# Designing a minibinder against a putative pectinesterase inhibitor

The target is a putative pectinesterase inhibitor from Acalypheae.

Target sequence: MKPATSFFFLFSLVVSLFPHPNFAASLVEQVCERTHSKDNCVASFGSSPDSKQANLQQLGIIALKLASENATDTSLQIKKLLSDKSLGPATEQALTDCYDQYVDANAQLADSVAALLANASRDVYTWVSAAIASAQSCEDGLKQSGGQDSVLKQRNAMFRQLCNNVLAINKLLVKQSGR

Starting binder: RRRRRRPPASSSAASPLYEQYARYKWRLDRALEDDSDDSGDDDDSDDEILELQKALDSLFDEMIKALQ

Predicted starting complex, target first:
Amino acid sequence: MKPATSFFFLFSLVVSLFPHPNFAASLVEQVCERTHSKDNCVASFGSSPDSKQANLQQLGIIALKLASENATDTSLQIKKLLSDKSLGPATEQALTDCYDQYVDANAQLADSVAALLANASRDVYTWVSAAIASAQSCEDGLKQSGGQDSVLKQRNAMFRQLCNNVLAINKLLVKQSGR
Amino acid sequence: RRRRRRPPASSSAASPLYEQYARYKWRLDRALEDDSDDSGDDDDSDDEILELQKALDSLFDEMIKALQ
């Protein structure tokens, strides 16, 4: 009952669970192969059912939405941390600077939405790269202050991943247009 | 004025959806600032933040549909 039929059934399941060279990867998987953390990239799109049927430009808008939502949620987390009256002055300043960095990053993501809608790939690259730099500045300042927070560190890493997903999509859009 | 006031990427016209998105994004940023300055008024500020987040989510869905 199990030996040959089980192998045949398992072979079909394995083909379904793992990409196979003879099957085209989904568009999300093709984007995420261009990131250095494919599994995290794929997982980030899993919360957006629209991504399964999206074209590259639509995926770019979805990726920018996810990054912008993360930036807003991160800003809220920073405000929550700043409500702690026991913060040292160096930690309080680093968190205030982080808030400003995420406000800037979110504005740059808004500019990236406009750029993506207009197929202005150079502007997308410029603004998203600046948003990544803002998140990195926040993380560096927190390390210097000694006031690192495990949730905020995790949000910084996720934000950079989401921004890198946008950059991967933007690079594919350039390739698709022939320049 | 050429700092960060650079116009959006040159499309034939600024999308009405993008302009609405930018306005709601600005309002959300203002609401986040007010919530941090006043720790005593959490319920009203949280409701406004949630409403703005829902509006932004809906605008993204409209932009995605428009790209078909």
């Amino acid at each position: 009952m199990k030996p040959a039929t089980s192998f045949f059934f398992l072979f079909s399941l394995v083909v379904s669970l793992f990409p196979h060279p003879n099957f085209a990867a989904s568009l999300v998987e093709q984007v995420c192969e261009r990131t250095h953390s494919k599994d995290n990239c794929v997982a980030s799109f899993g919360s957006s059912p629209d991504s399964k049927q999206a074209n590259l430009q639509q995926l770019g808008i979805i990726a920018l939405k996810l990054a912008s939502e993360n930036a807003t949620d991160t800003s809220l987390q920073i405000k929550k941390l700043l409500s702690d009256k026991s913060l040292g002055p160096a930690t309080e300043q680093a968190l205030t600077d982080c808030y400003d960095q995420y406000v800037d990053a979110n504005a740059q993501l808004a500019d990236s939405v406009a750029a993506l809608l207009a197929n202005a790939s150079r502007d997308v690259y410029t603004w998203v790269s600046a948003a990544i730099a803002s998140a990195q500045s926040c993380e560096d300042g927190l390390k210097q202050s000694g006031g690192q927070d495990s949730v905020l560190k995790q949000r910084n890493a996720m934000f950079r991943q989401l921004c890198n997903n946008v950059l991967a999509i933007n690079k594919l859009l350039v390739k698709q247009s022939g320049r | 004025r050429r700092r960060r006031r650079r116009p959006p990427a040159s499309s034939s016209a600024a999308s009405p959806l993008y302009e609405q998105y930018a306005r709601y994004k600005w309002r959300l940023d203002r609401a986040l600032e007010d919530d941090s300055d006043d720790s005593g008024d959490d319920d009203d500020s949280d409701d406004e933040i949630l409403e703005l987040q829902k509006a932004l989510d809906s605008l993204f869905d409209e932009m995605i549909k428009a790209l078909q």

All structures and binding effects described here were computed, not measured at the bench.

## The two binder helices

Round 1 paired Tyr21Glu with Asp57Phe, for a large predicted loss. Tyr21, in the binder's first helix, had rested on the target's Ala110 and Val113. Asp57, in the second, had formed a salt bridge with the target's Lys65. The variant could not be placed reliably, but a new charge against nonpolar residues and a forfeited ion pair were both plausible costs.

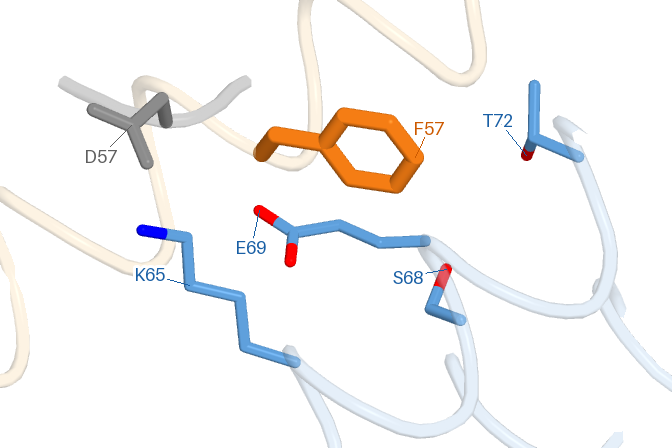
Asp57Phe beside target Lys65 and Glu69, with the old side chain gray, the new one orange and target residues blue. In every panel, a dashed line is a polar contact in that particular model; the discussion ignores those that don't recur across predictions.

Leu32Thr and Met63Leu brought a predicted loss in round 2. Thr32, in the first helix, still met the target's Leu76. In the second, Leu63 only grazed the target's Val113, which methionine had pressed against. Looser nonpolar packing may have been responsible.

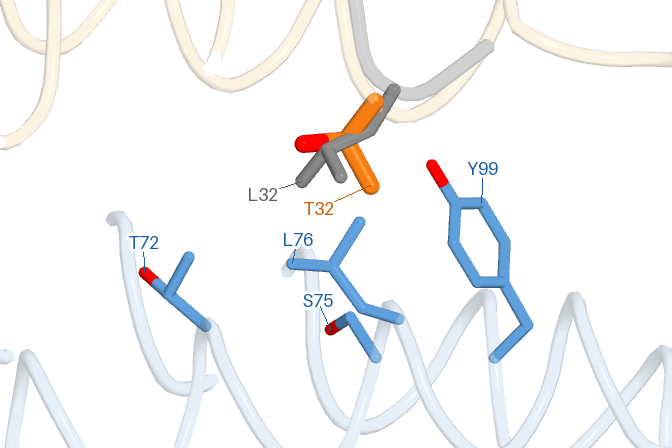
Leu32Thr with target Ser75, Leu76 and Tyr99.

Round 3 tried Ala9Asp and Gln53His, also a predicted loss. Ala9, in the binder's N-terminal tail, had no steady partner, and Gln53, in the second helix, only brushed the target's Thr72, Asp73 and Leu76. With no dependable model of the variant, the contacts offered no explanation.

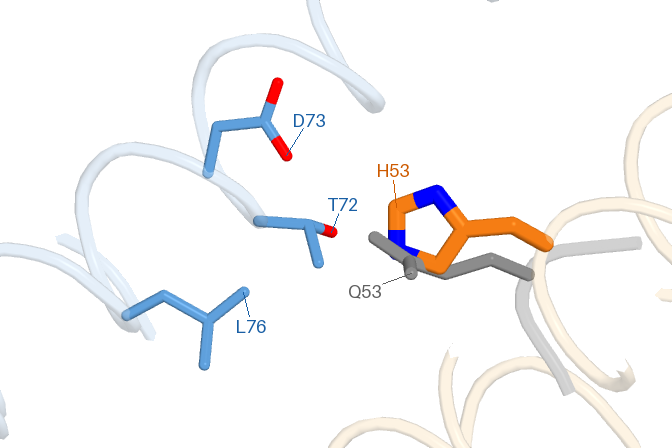
Gln53His near target Thr72, Asp73 and Leu76.

In round 4, Phe60Gln with Ile64Glu produced a predicted loss. Phe60 had covered the target's Ile61, Leu64, Lys65 and Val113, while Ile64 lay against its Gln58, Ile61 and Ile62. The new placement was uncertain, but polar side chains probably suited this greasy patch poorly.

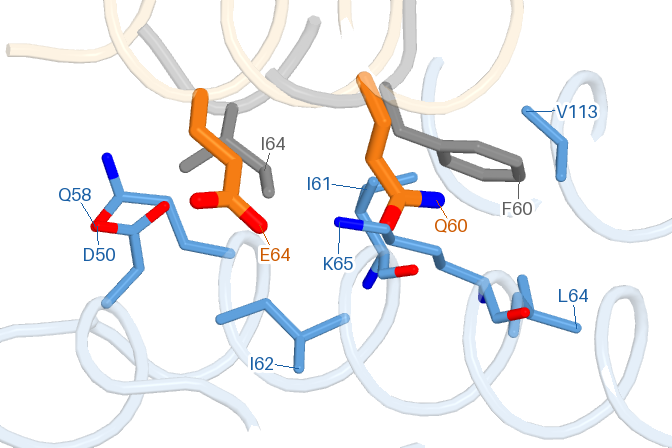
Phe60Gln and Ile64Glu, laid onto the earlier pose, near target Ile61, Ile62 and Val113.

Round 5 combined Ala9Phe with Gln53His and gave a predicted loss, again without a trustworthy pose. Since the result matched round 3 with a very different residue at position 9, suspicion fell on the shared histidine.

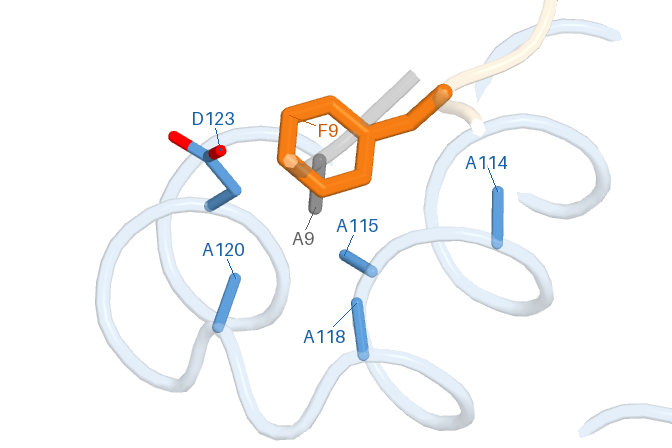
Ala9Phe, laid onto the earlier pose, near target Ala114, Ala115 and Ala118.

## Around the target's Ala110, Leu76 and Thr72

Tyr21Phe and Asp35Tyr delivered a large predicted gain in round 6. Phe21 kept the contacts with the target's Ala110 and Val113, so the hydroxyl appeared dispensable. Asp35, in the first helix, had had no steady partner, whereas Tyr35 lay across the target's Leu76, Lys79 and Lys80. An aromatic ring can cover both leucine and the hydrocarbon stems of lysines. The binder also shifted, bringing its Leu32 against the target's Ser75 and Tyr99. Neither substitution was tested alone, and both were carried forward in the best design so far.

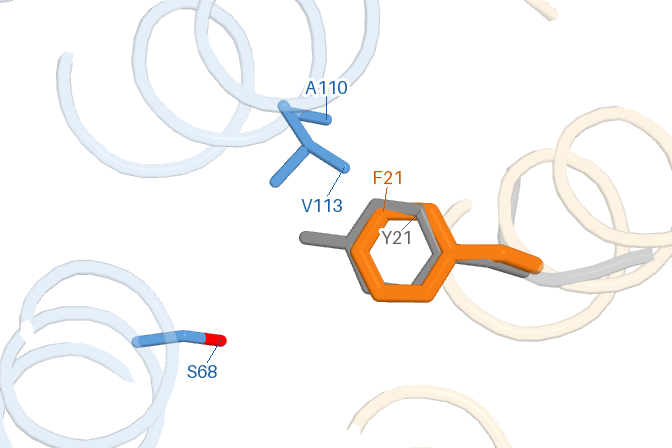
Tyr21Phe with target Ser68, Ala110 and Val113.

Round 7, Phe21Ile with Gln53Asp, was a large predicted loss. By now Gln53 had been touching the target's Glu69 and hydrogen-bonding to its Thr72. No reliable pose emerged, but aspartate may have been repelled by Glu69, and isoleucine may have covered the target's Ala110 and Val113 less well than a ring.

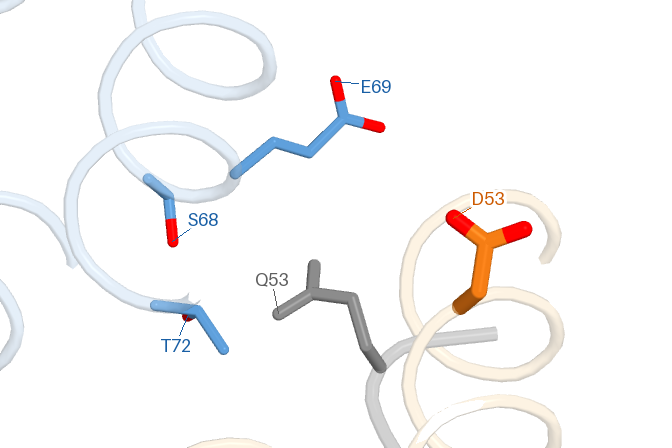
Gln53Asp near target Ser68, Glu69 and Thr72.

Asp46Lys and Gln53His followed in round 8, with another large predicted loss. Reversing the charge at position 46, in the second helix, removed a salt bridge to the target's Lys80. His53 lost the hydrogen bond to the target's Thr72, perhaps because a rigid ring could not mimic glutamine's flexible amide.

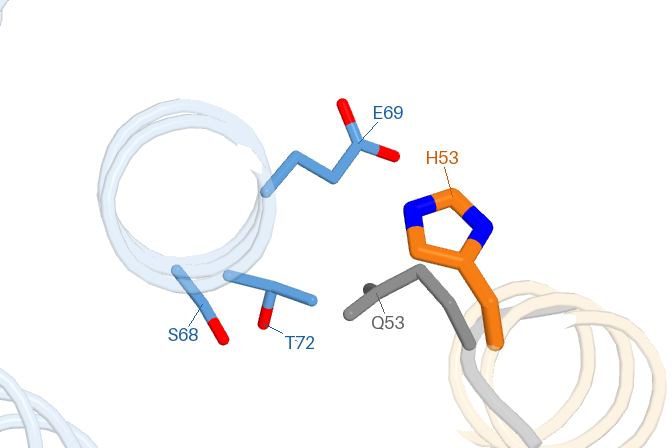
Gln53His with target Ser68, Glu69 and Thr72.

For round 9, Tyr35Gln and Asp37Gln yielded a predicted loss. Gln35 merely skimmed the target's Leu76 and no longer lay on its Lys79 and Lys80, while position 37 let go of its Ser83. This supported a role for the ring at 35, without isolating it.

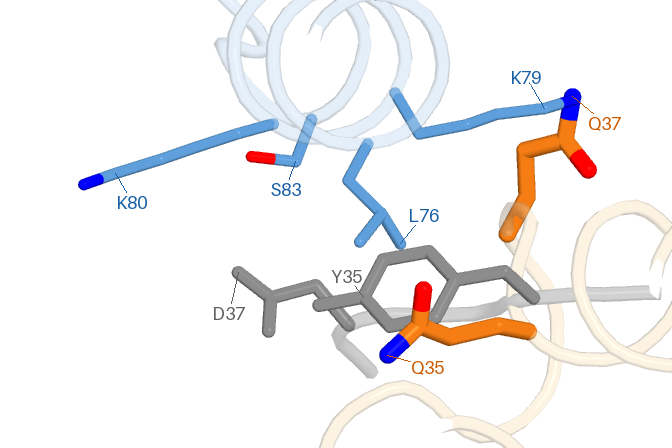
Tyr35Gln and Asp37Gln near target Leu76, Lys79, Lys80 and Ser83.

Round 10 introduced Gln53Leu and Gln68Thr, and the predicted loss was large. Leucine could not hydrogen-bond to the target's Thr72 and instead met its Asn106 as the binder moved. At the C-terminus, Thr68 gave up only faint contacts with the target's Asn55 and Gln58, making position 53 the likelier cause.

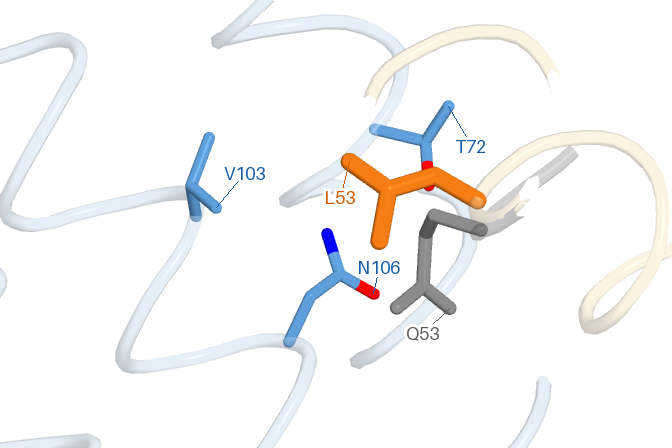
Gln53Leu, with the old binder laid onto the new pose, near target Thr72, Val103 and Asn106.

## The patch around the target's Ile61

Arg2Met and Phe60Tyr left predicted binding about level in round 11 and were not kept. Position 2 had no steady partner either way. Tyr60 retained only Lys65 of phenylalanine's target contacts, but the binder's Lys25 regained hydrogen bonds to the target's Ser68 and Asn106, possibly compensating.

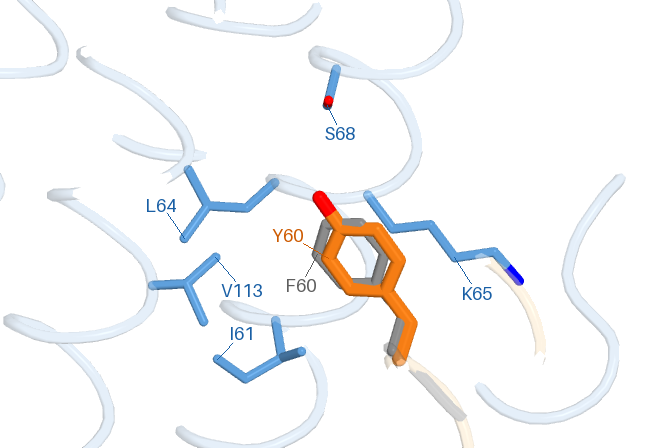
Phe60Tyr with target Ile61, Leu64, Lys65, Ser68 and Val113.

Round 12 made Leu28Tyr and Ile64Ser, at a large predicted loss. In a shifted pose, first-helix position 28 traded the target's Thr72 for a hydrogen bond to its Asn106. Ser64 kept the backbone hydrogen bond to the target's Gln58 and still touched Ile61, but no longer reached Ile62. The new polar contact apparently could not offset the lost packing.

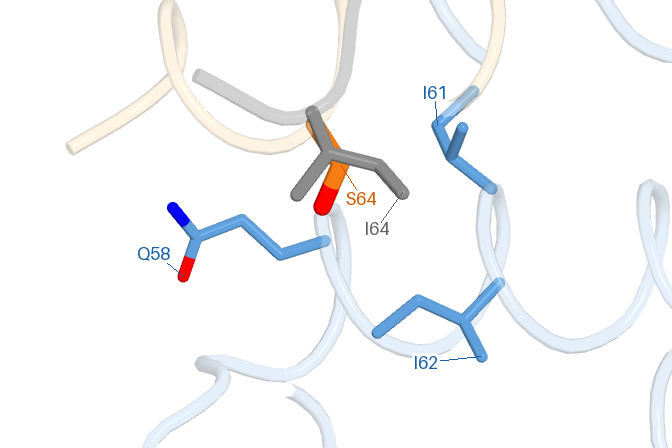
Ile64Ser with target Gln58, Ile61 and Ile62.

Met63Tyr with Ile64Leu also came out as a large predicted loss, in round 13. Leu64 kept isoleucine's partners, but Tyr63 sat on the target's Leu117 rather than Val113. The binder shifted, and its Tyr18 lost both Val113 and a hydrogen bond to the target's Ala110 backbone. The bulky ring may have pushed the helices out of position.

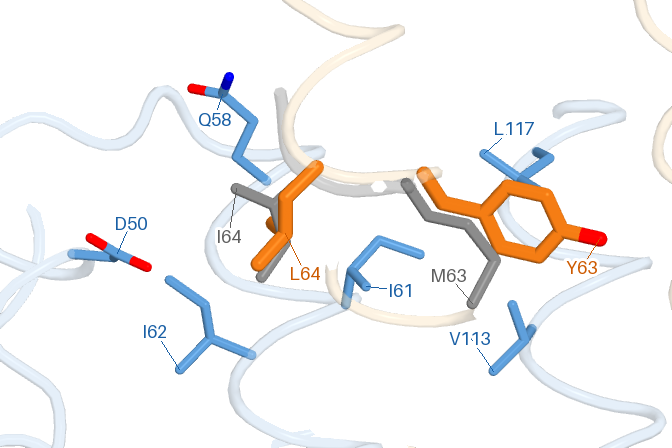
Ile64Leu and Met63Tyr near target Ile61, Ile62, Val113 and Leu117.

In round 14, Gln53Leu and Ile64Val led to a large predicted loss. Val64 still touched the target's Ile61 and Ile62 but lost the backbone hydrogen bond to its Gln58. Leu53 moved from the target's Thr72 to Asn106, as in round 10, suggesting that glutamine had helped hold the binder in register.

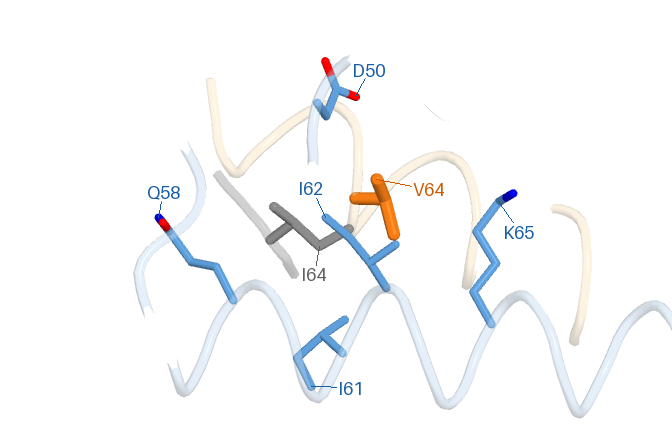
Ile64Val with target Asp50, Gln58, Ile61, Ile62 and Lys65.

## The target's Tyr99 region and the binder's tail

Round 15 tested Leu32Ala and Asp46Glu, a large predicted loss. Leucine had nestled among the target's Ser75, Leu76 and Tyr99, where alanine made only glancing contact. Glu46 kept its charge yet lost the salt bridge to the target's Lys80, so side-chain length may have mattered too.

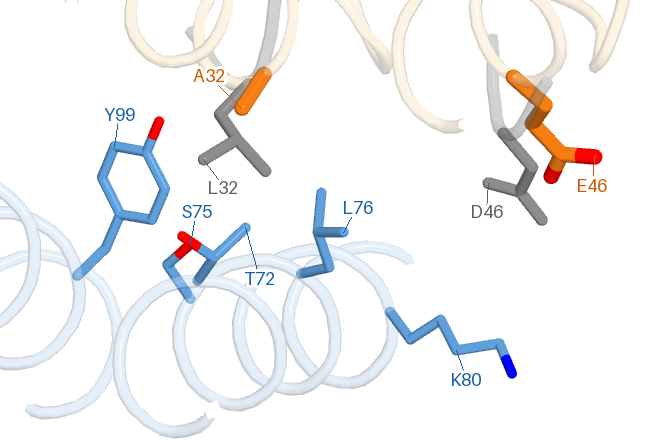
Leu32Ala and Asp46Glu near target Leu76, Lys80 and Tyr99.

Glu33Arg and Ala55Arg gave a predicted gain in round 16. Glu33, in the first helix, had made backbone hydrogen bonds with the target's Lys79 and Tyr99. In the adjusted pose, Arg33 lay along the target's Val103 and formed a salt bridge with its Asp104, a good match for arginine's long stem and positive tip. Position 55, in the second helix, had no steady target contact before or after, so Arg33 was the likelier contributor. Both joined the best design so far.

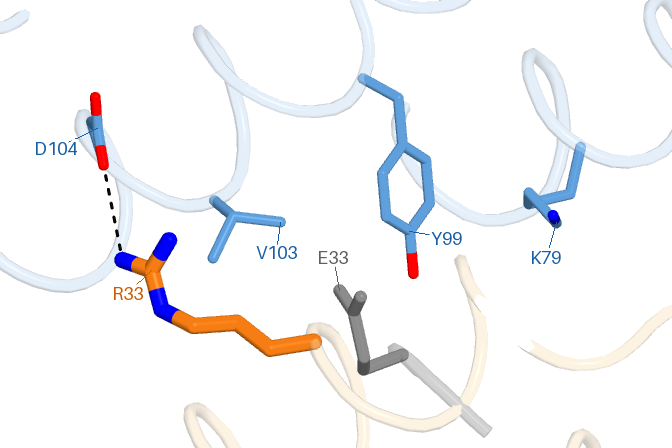
Glu33Arg with target Lys79, Tyr99, Val103 and Asp104.

With Arg2Tyr and Met63Ile, round 17 showed no real predicted change, and neither was kept. Tyr2 found no steady partner. Ile63 swapped the target's Val113 for its Ile61 and Leu117, apparently an even exchange of nonpolar contacts.

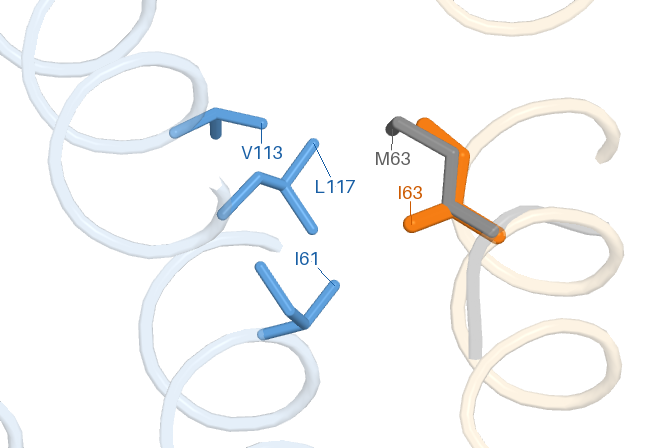
Met63Ile with target Ile61, Val113 and Leu117.

Round 18, Arg1Tyr with Pro7Phe, was likewise neutral in prediction and was not adopted. Neither tail position had had a steady partner, and only Phe7 came to brush the target, at Ala110 and Asp111. That was probably too little contact to matter.

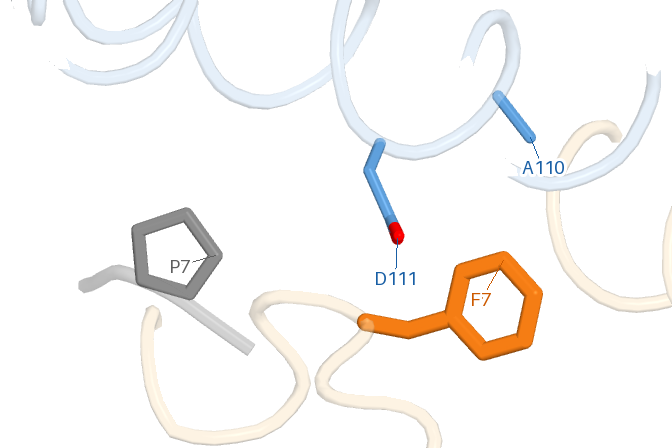
Pro7Phe, with the old binder laid onto the new pose, near target Ala110 and Asp111.

## What this target wants from a binder

The best design overall came from round 16 and carried Tyr21Phe, Glu33Arg, Asp35Tyr and Ala55Arg. It had a confidently modelled interface and a large predicted gain over the start.

Final binder: RRRRRRPPASSSAASPLYEQFARYKWRLDRALRDYSDDSGDDDDSDDEILELQKRLDSLFDEMIKALQ

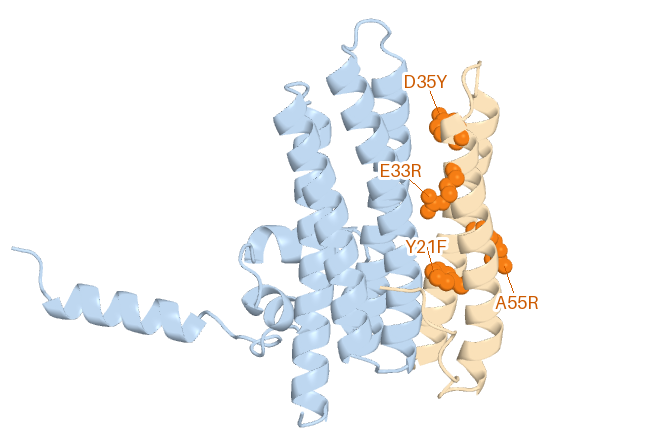
The final complex, with the target pale blue, the binder pale orange and side chains that differ from the start as orange spheres.

Substitutions came in pairs, so preferences at single positions remain inferences. On the binder's first helix, the predictions favor phenylalanine at 21 over the target's Ala110 and Val113, leucine at 32 near its Tyr99 and Val103, arginine at 33 facing its Asp104, and tyrosine at 35 across its Leu76 and Lys79.

On the second helix, they favor glutamine at 53 to hydrogen-bond with the target's Thr72, an aromatic ring at 60, and isoleucine at 64 against the target's Ile61 and Ile62. Methionine or isoleucine suited position 63, and aspartate fared best at 46. The binder's Lys25, Asp61 and Leu67 also contacted the target but were never varied.

The predictions argue against putting charged or small polar residues on the nonpolar patches, shrinking Leu32, or replacing Gln53 or Ile64, since every variant at those positions was a predicted loss. Adding hydrophobic residues to the tail brought no predicted gain.